# Reading the interface between a minibinder and CheW

The target is the purine-binding chemotaxis protein CheW from Inhella, or possibly one domain of it.

Target sequence: MFSSAVPETDTLPDDPRRVLTFSLAGADYALDLRWVREIRTPETPTPLPGQPPAVLGVTNLRGDMVPLLCLRTQLQQAAPTQGSGAVVVVQLPRGLLGLLVDAVQDVRELDAGDLRPPPFPQGRAAHLLGLYQTGRQPLQLLDPMALASDAALH

The starting minibinder, 65 residues long: DSEEFREKLIKLFIEMKKLMKDASEDTREEFSKKFQEILDTSENPEELMERMVELLKEFLKELNQ

Backbone model:
Amino acid sequence: MFSSAVPETDTLPDDPRRVLTFSLAGADYALDLRWVREIRTPETPTPLPGQPPAVLGVTNLRGDMVPLLCLRTQLQQAAPTQGSGAVVVVQLPRGLLGLLVDAVQDVRELDAGDLRPPPFPQGRAAHLLGLYQTGRQPLQLLDPMALASDAALH
Amino acid sequence: DSEEFREKLIKLFIEMKKLMKDASEDTREEFSKKFQEILDTSENPEELMERMVELLKEFLKELNQ
């Protein structure tokens, strides 16, 4: 029954965006809040054999098996998040995905007109929808569908 | 609606993390365990939000001491 409106609204709203912001290795990122189901403290996942390094394993979220993706590893080639990070649980059409991040920061409302195109549409920037210039450094808006695809999650 | 409810929970989590920034490690750990227990054991959105509000009040008293 998790046919929530997510599959029928594959495209994100244009304006304005409400986003969850978070940090990874000193850089600022965002996700459209409509993807975000909840935020949890990290738990040790059950490892899965044969997965890419960024896929740390699975966790049990109230009976659902949720893959845990370390965004530091996926995006920055940095060591996995250590200590007390946070897990941002997103609802994708194919199921839940947990994104391990260094720290959640805030919920913000951003104008669509402030969104700049990503600098590299392919390769390292394939998971970016764009950049917001809203503070001391760019806020990188992520596409969780692309994150799941790049991690070879099935 | 459930979108508004989810947003309220996310904002509550973030606000409580901000309030606990200067709290002891034991206090932050206790909060995290209670927060997740409420998420995992509440049967409906109304119960969940009520328990989250109670958790916030408890921790505000501790932080204001």

The site lies mostly on strands. There the target offers hydrophobic side chains (Ile39, Val104, Val107) among charged ones (Arg18, Arg40, Asp106), with Leu33 in a helix and Thr41, Glu43 and Arg62 in loops. The binder meets this surface with its first two helices.

All structures and binding changes here come from computation, and none has been measured. Each design is compared with the reference, the best design up to that point. Below, residues belong to the binder unless marked as the target's.

## Design 1: K18D

Lys18, in helix 1, only grazes target Gln105. With aspartate in its place, predicted binding moves in neither direction. Asp18 finds no lasting contact, so the charge reversal probably has little to disturb. The starting design remains the reference.

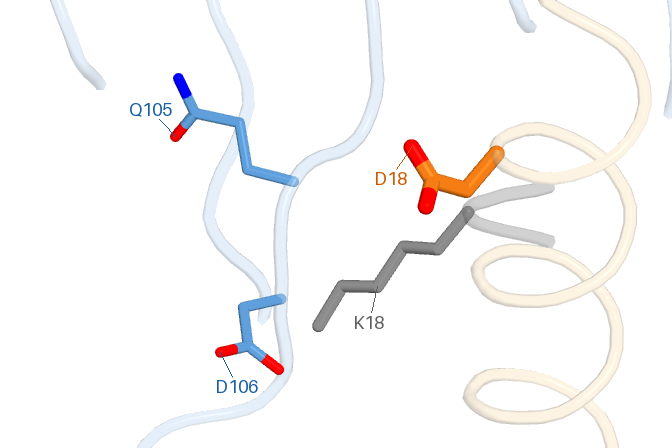
K18D near target Gln105 and Asp106, with the old side chain gray, the new one orange and target residues blue. Only one of the repeated predictions is pictured each time, with dashes for its possible hydrogen bonds; some don't hold up in repeat predictions, and the text doesn't count them.

## Design 2: E7N and I14T

In helix 1, Glu7 forms a salt bridge with target Arg18 and rests against target Leu33, while Ile14 lies against target Asp106. Put simply, the two replacements are predicted to make the binder stick far less tightly, and both are dropped. No reliable bound arrangement emerges. Losing the charge pair, the hydrophobic bulk or both could be responsible.

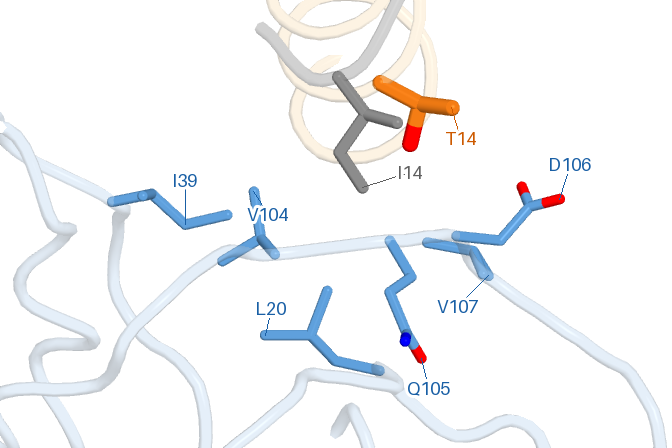
I14T laid onto the reference pose, among target Leu20, Ile39, Val104 and Asp106.

## Design 3: L39D

Leu39, in helix 2, hydrogen-bonds through its backbone to target Arg62. The L39D variant's modelled grip is looser than before, so leucine stays. The variant cannot be placed on the target with confidence. Aspartate could offer the same backbone bond, which suggests that the cost lies in exchanging a hydrophobic side chain for a charged one.

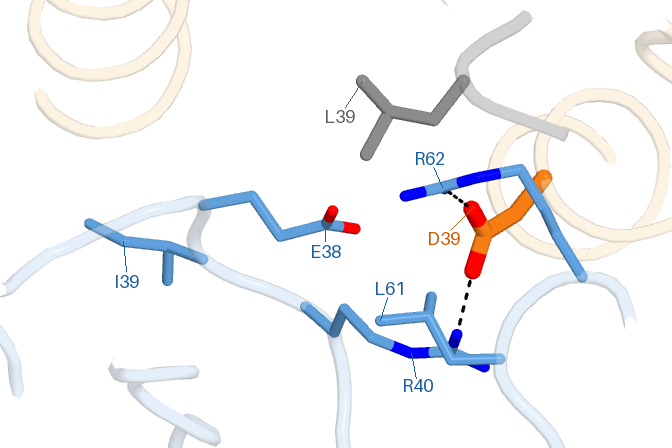
L39D beside target Glu38, Arg40, Leu61 and Arg62.

## Design 4: K11R

Lys11, in helix 1, leans on target Val107, close to the like charge of target Arg18. With arginine here, predicted binding goes up sharply, and this design becomes the reference.

Arg11 keeps the same neighbours, so its own contacts do not explain the gain. Elsewhere, Ile14 now meets target Ile39 and Leu39 meets target Glu38, while Phe13 and Gln36 lose some packing. The longer, flatter side chain may let the binder settle differently.

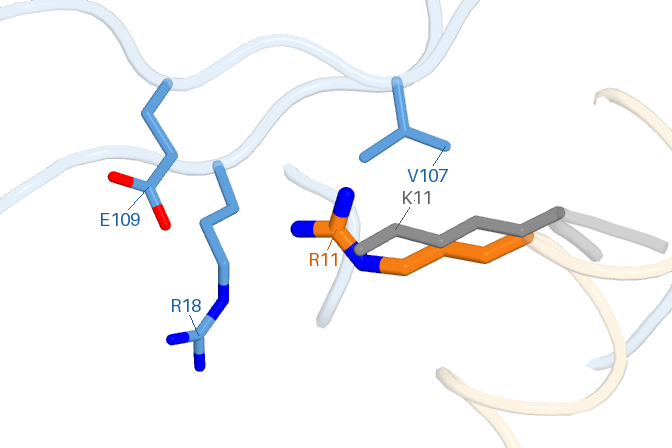
K11R with target Arg18, Val107 and Glu109.

## Design 5: F13Q

Phe13, in helix 1, sits against target Ile39. Following F13Q, the binder is expected to bind about as strongly as before, and the reference stands. Gln13 still touches that isoleucine and adds a hydrogen bond to its backbone, while Leu39 leaves target Glu38. The new bond may simply offset the loss of the aromatic ring.

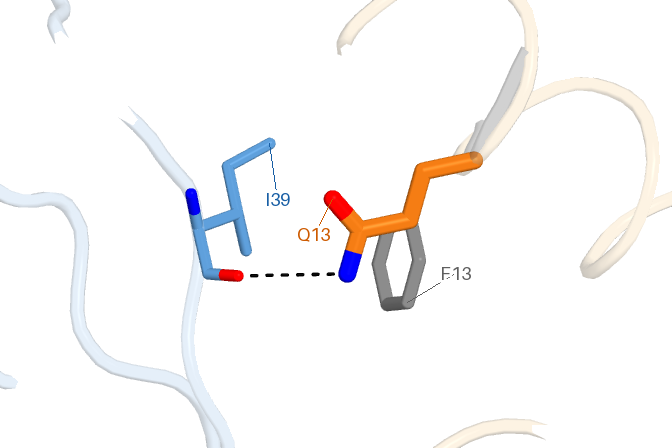
F13Q next to target Ile39.

## Design 6: F13Q and F35Y

The replacement of Phe13, which touches target Ile39, is now paired with one at Phe35, a helix 2 residue with no steady target contact. The direction of predicted binding is upward, and both enter the reference.

Gln13 and Tyr35 each hydrogen-bond to the backbone of target Ile39, and Gln13 also lies against target Glu38. Lys17 gains contacts with target Thr41 and Val104, and Lys18 trades a salt bridge with target Asp106 for a bond to the backbone of target Gln105. Since F13Q alone changes little, the tyrosine appears to make the difference, perhaps in partnership with Gln13. Its hydroxyl can satisfy an exposed strand backbone, which phenylalanine cannot do.

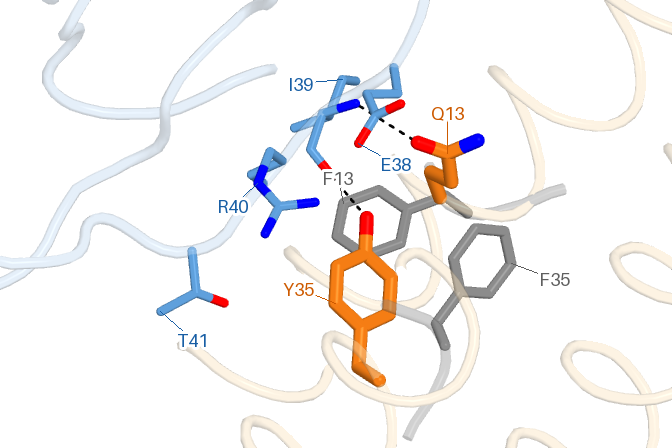
F13Q and F35Y along target Glu38, Ile39, Arg40 and Thr41.

## Design 7: E7D and L39N

Glu7 contacts target Arg18 and Leu33, while Leu39 rests on target Arg40 and bonds to target Arg62. In the model, these replacements make the binder stick much less tightly, and neither is kept.

Asp7 retains both contacts. Asn39 keeps the backbone bond and adds one to the backbone of target Ile39, but no longer rests on target Arg40. Such modest changes do not readily explain the loss, and they show that an extra hydrogen bond guarantees nothing.

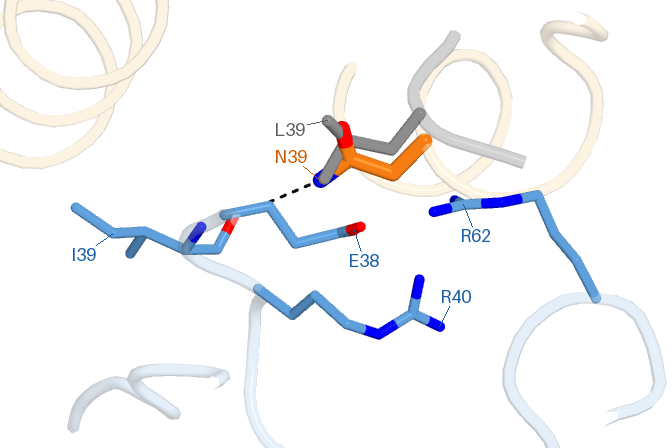
L39N with target Glu38, Ile39, Arg40 and Arg62.

## Design 8: S2M

Ser2, at the start of helix 1, has no stable partner on the target. The S2M variant's computed grip is no tighter or looser, so serine stays. Met2 finds no partner either, presumably because it is too far from the interface.

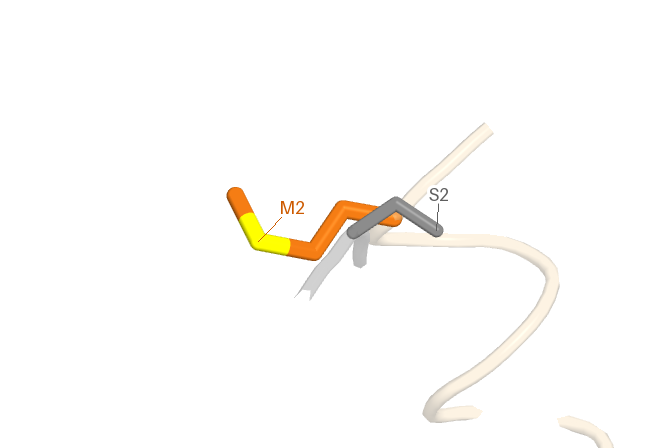
S2M, with no target residue close enough to draw.

## Design 9: I10K and P45V

Ile10, in helix 1, nestles against target Leu33 and Val36, whereas Pro45, in helix 3, makes no lasting target contact. With both replaced, predicted binding goes down steeply, and the pair is discarded. The bound arrangement becomes uncertain. Placing a charge on a hydrophobic patch is a plausible cause, but removing proline could also alter the binder's fold.

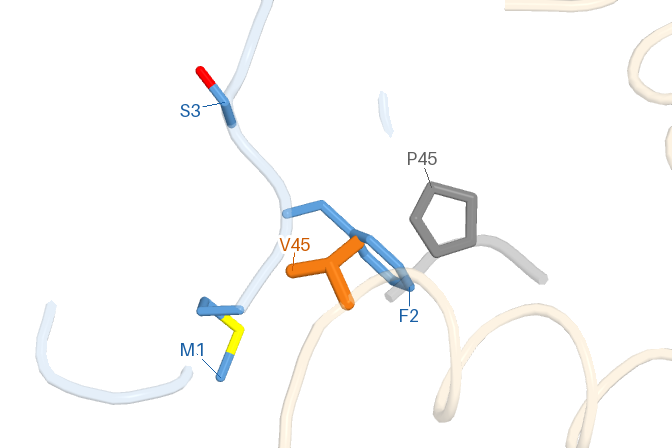
P45V laid onto the reference pose, near target Met1, Phe2 and Ser3.

## Design 10: K17V

Lys17, in helix 1, hydrogen-bonds to target Thr41 and touches target Val104. Following K17V, the binder is predicted to bind more strongly, giving a new reference.

Val17 keeps the contact with target Val104. Target Thr41 now receives packing from Met20 and a hydrogen bond from Ser32, and Lys21 bonds to target Ser84, though Ile10, Gln13 and Gln36 lose some packing. A compact hydrophobic residue probably suits the valine opposite and lets its neighbours approach.

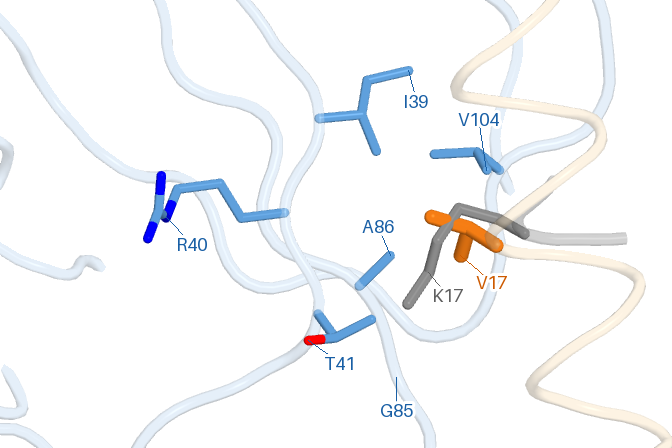
K17V among target Ile39, Thr41, Ala86 and Val104.

## Design 11: I10L

In this reference, Ile10 only brushes the target patch around Leu33 and Val36. Put simply, I10L leaves the modelled binder sticking just as before, and it is not adopted. Leu10 sits more firmly against those two residues, while Lys21 loses its bond to target Ser84. Either hydrophobic shape seems acceptable.

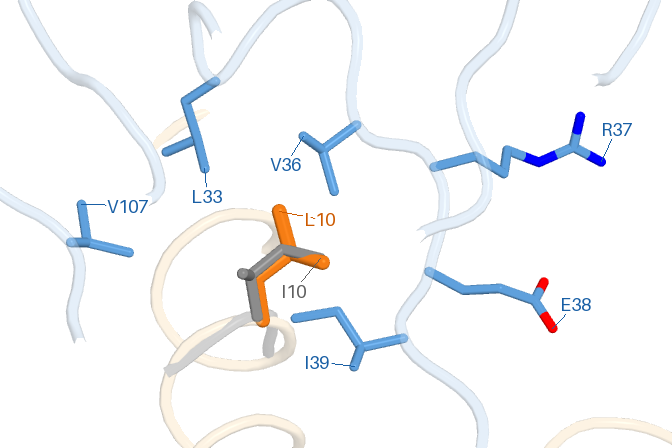
I10L facing target Leu33, Val36, Ile39 and Val107.

## Design 12: K21S

Lys21, in helix 1, hydrogen-bonds to target Ser84. The K21S variant's predicted grip is about the same, and lysine stays. The shorter Ser21 only skims target Ser84 and Gly85, suggesting that this bond to a loop contributes little.

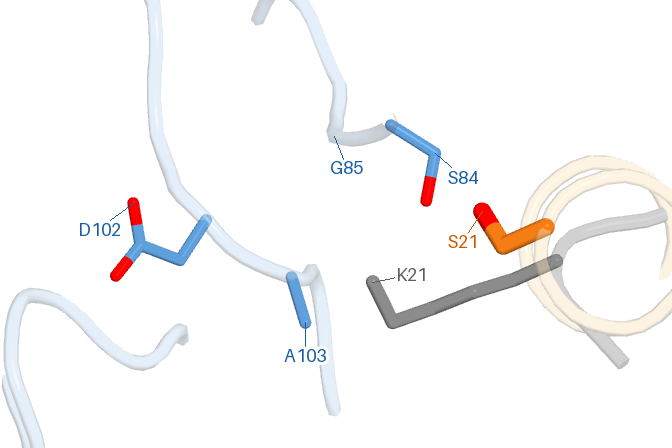
K21S near target Ser84, Gly85, Asp102 and Ala103.

## Design 13: E7R and K18F

Glu7 pairs with target Arg18 and touches target Leu33 and Val107, while Lys18 bonds to the backbone of target Gln105. With these replacements, computed binding falls a long way, and the reference holds.

Arg7 now puts a positive charge beside target Arg18, Phe18 has no stable contact, and Ile14 leaves target Ile39. Turning attraction into repulsion is a likely cause, although its effect cannot be separated from that of K18F.

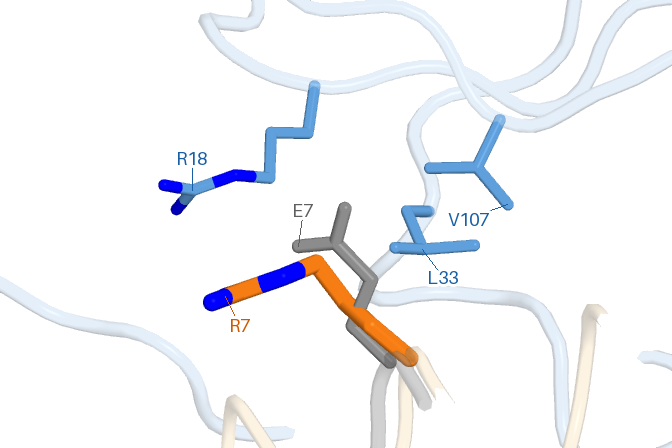
E7R with target Arg18, Leu33 and Val107.

## Design 14: I14L and K18Y

Ile14 fits among target Leu20, Ile39, Val104 and Asp106, and Lys18 bonds to target Gln105. Following both replacements, the binder is expected to bind more weakly, so neither carries forward.

Leu14 exchanges target Ile39 for target Gln105, while Tyr18 loses the hydrogen bond and merely grazes target Val104. The altered branching at position 14, the lost bond or both may account for the decline.

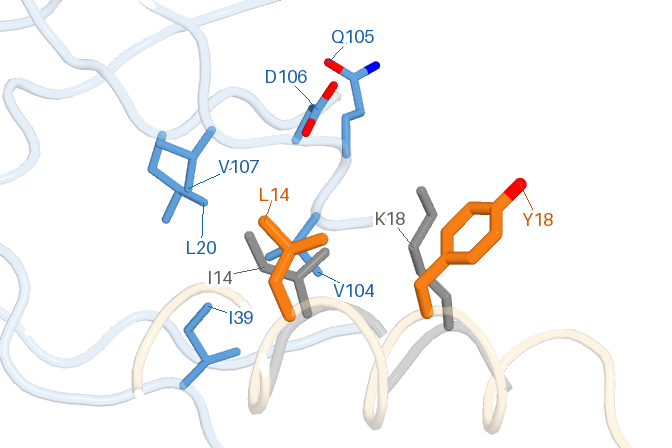
I14L and K18Y with target Leu20, Ile39 and Val104 through Val107.

## Design 15: M20L and S32E

Met20 in helix 1 and Ser32 in helix 2 both touch target Thr41, the serine also through a hydrogen bond. The direction of predicted binding is strongly downward, and the pair is set aside.

Leu20 keeps its contact, but Glu32 leaves the threonine for a salt bridge with target Arg40. Despite some new packing elsewhere, both Tyr35 and Ile14 lose hold of target Ile39. The larger glutamate may push the helices out of position, though M20L could contribute.

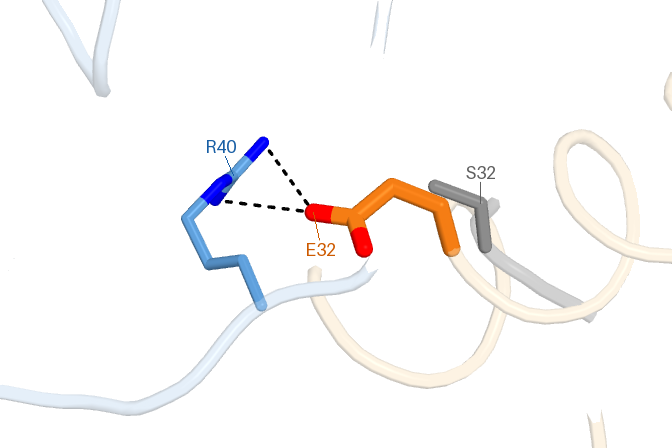
S32E beside target Arg40, with the old binder laid onto the new pose.

## Design 16: R6K

Arg6, in helix 1, hydrogen-bonds to the backbone of target Leu33 and Val36. With lysine, the binder is predicted to stick much as before, and arginine stays. Lys6 makes the same bonds, so either long, positive donor appears to serve.

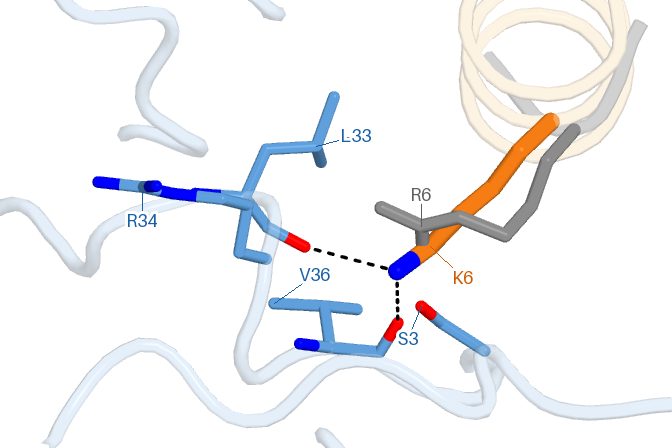
R6K near target Ser3, Leu33, Arg34 and Val36.

## Design 17: Q36N

Gln36, in helix 2, lies against target Arg40 and hydrogen-bonds to target Thr41 and Glu43. The Q36N variant's modelled grip is essentially unchanged, and the reference stands. Asn36 preserves this network, which probably explains the tolerance. Nearby, Tyr35 gains packing as Ser32 loses its hydrogen bond.

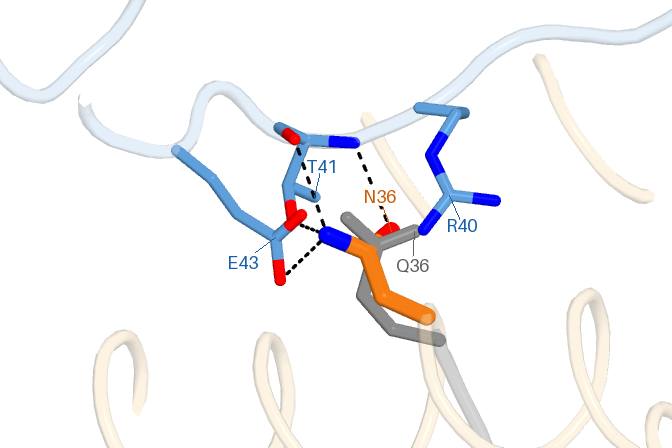
Q36N with target Arg40, Thr41 and Glu43.

## Design 18: Y35N

Tyr35 hydrogen-bonds to the backbone of target Ile39. With asparagine here, predicted binding drops sharply, so tyrosine is retained. Asn35 makes no lasting target contact, Ile14 slips off target Ile39, and Val17 leaves target Val104. A polar group alone seems insufficient: the ring probably supplies both reach and supporting bulk.

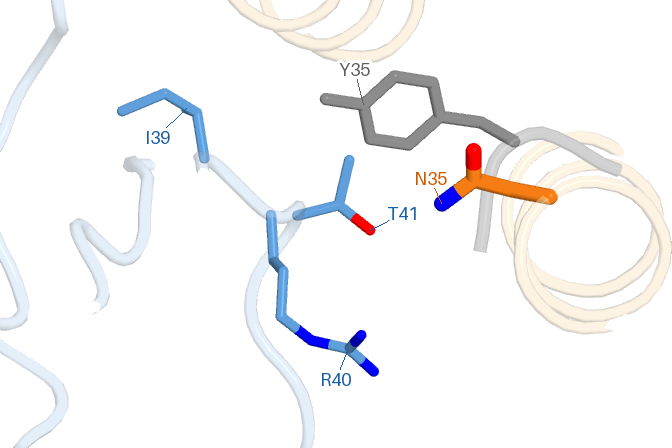
Y35N opposite target Ile39, Arg40 and Thr41.

## What this target wants from a binder

The best design overall is design 10, which carries K11R, F13Q, F35Y and K17V. Its interface is modelled with confidence, and its predicted binding is far stronger than the starting design's.

Final sequence: DSEEFREKLIRLQIEMVKLMKDASEDTREEFSKKYQEILDTSENPEELMERMVELLKEFLKELNQ

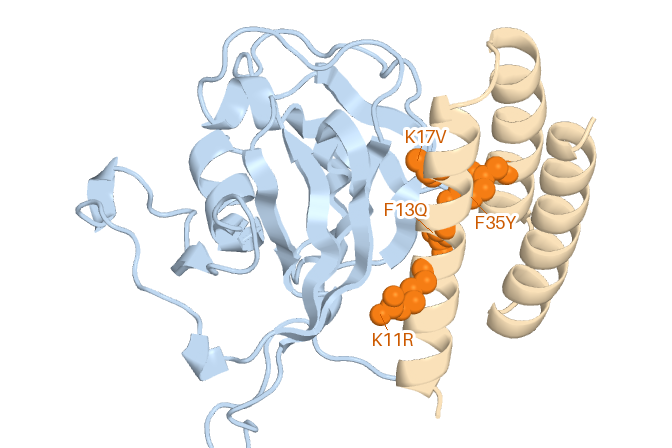
The final complex, with the target pale blue, the binder pale orange and side chains that differ from the start as orange spheres.

On helix 1, the predictions favor hydrophobic residues at positions 10, 14 and 17: isoleucine or leucine near target Leu33, isoleucine among target Leu20, Ile39 and Val104, and valine against target Val104. They also favor complementary charges, with Glu7 facing target Arg18, and Arg11 pairing with target Asp106 and bonding to the backbone of target Val107 in the final model.

They favor Tyr35 reaching the backbone of target Ile39, accompanied by Gln13. The rest of helix 2 does well with a small Ser32 and an amide at position 36 near target Thr41, leucine at 39, and the untested Asp40 bridging target Arg40 and Arg62.

Positions 2 and 21 tolerate the replacements tried, and position 6 accepts lysine. The predictions argue against asparagine at 35 and aspartate at 39. Less certainly, because the evidence comes from paired replacements, they also discourage positive charge at 7 or 10, reshaping Ile14, and glutamate at 32.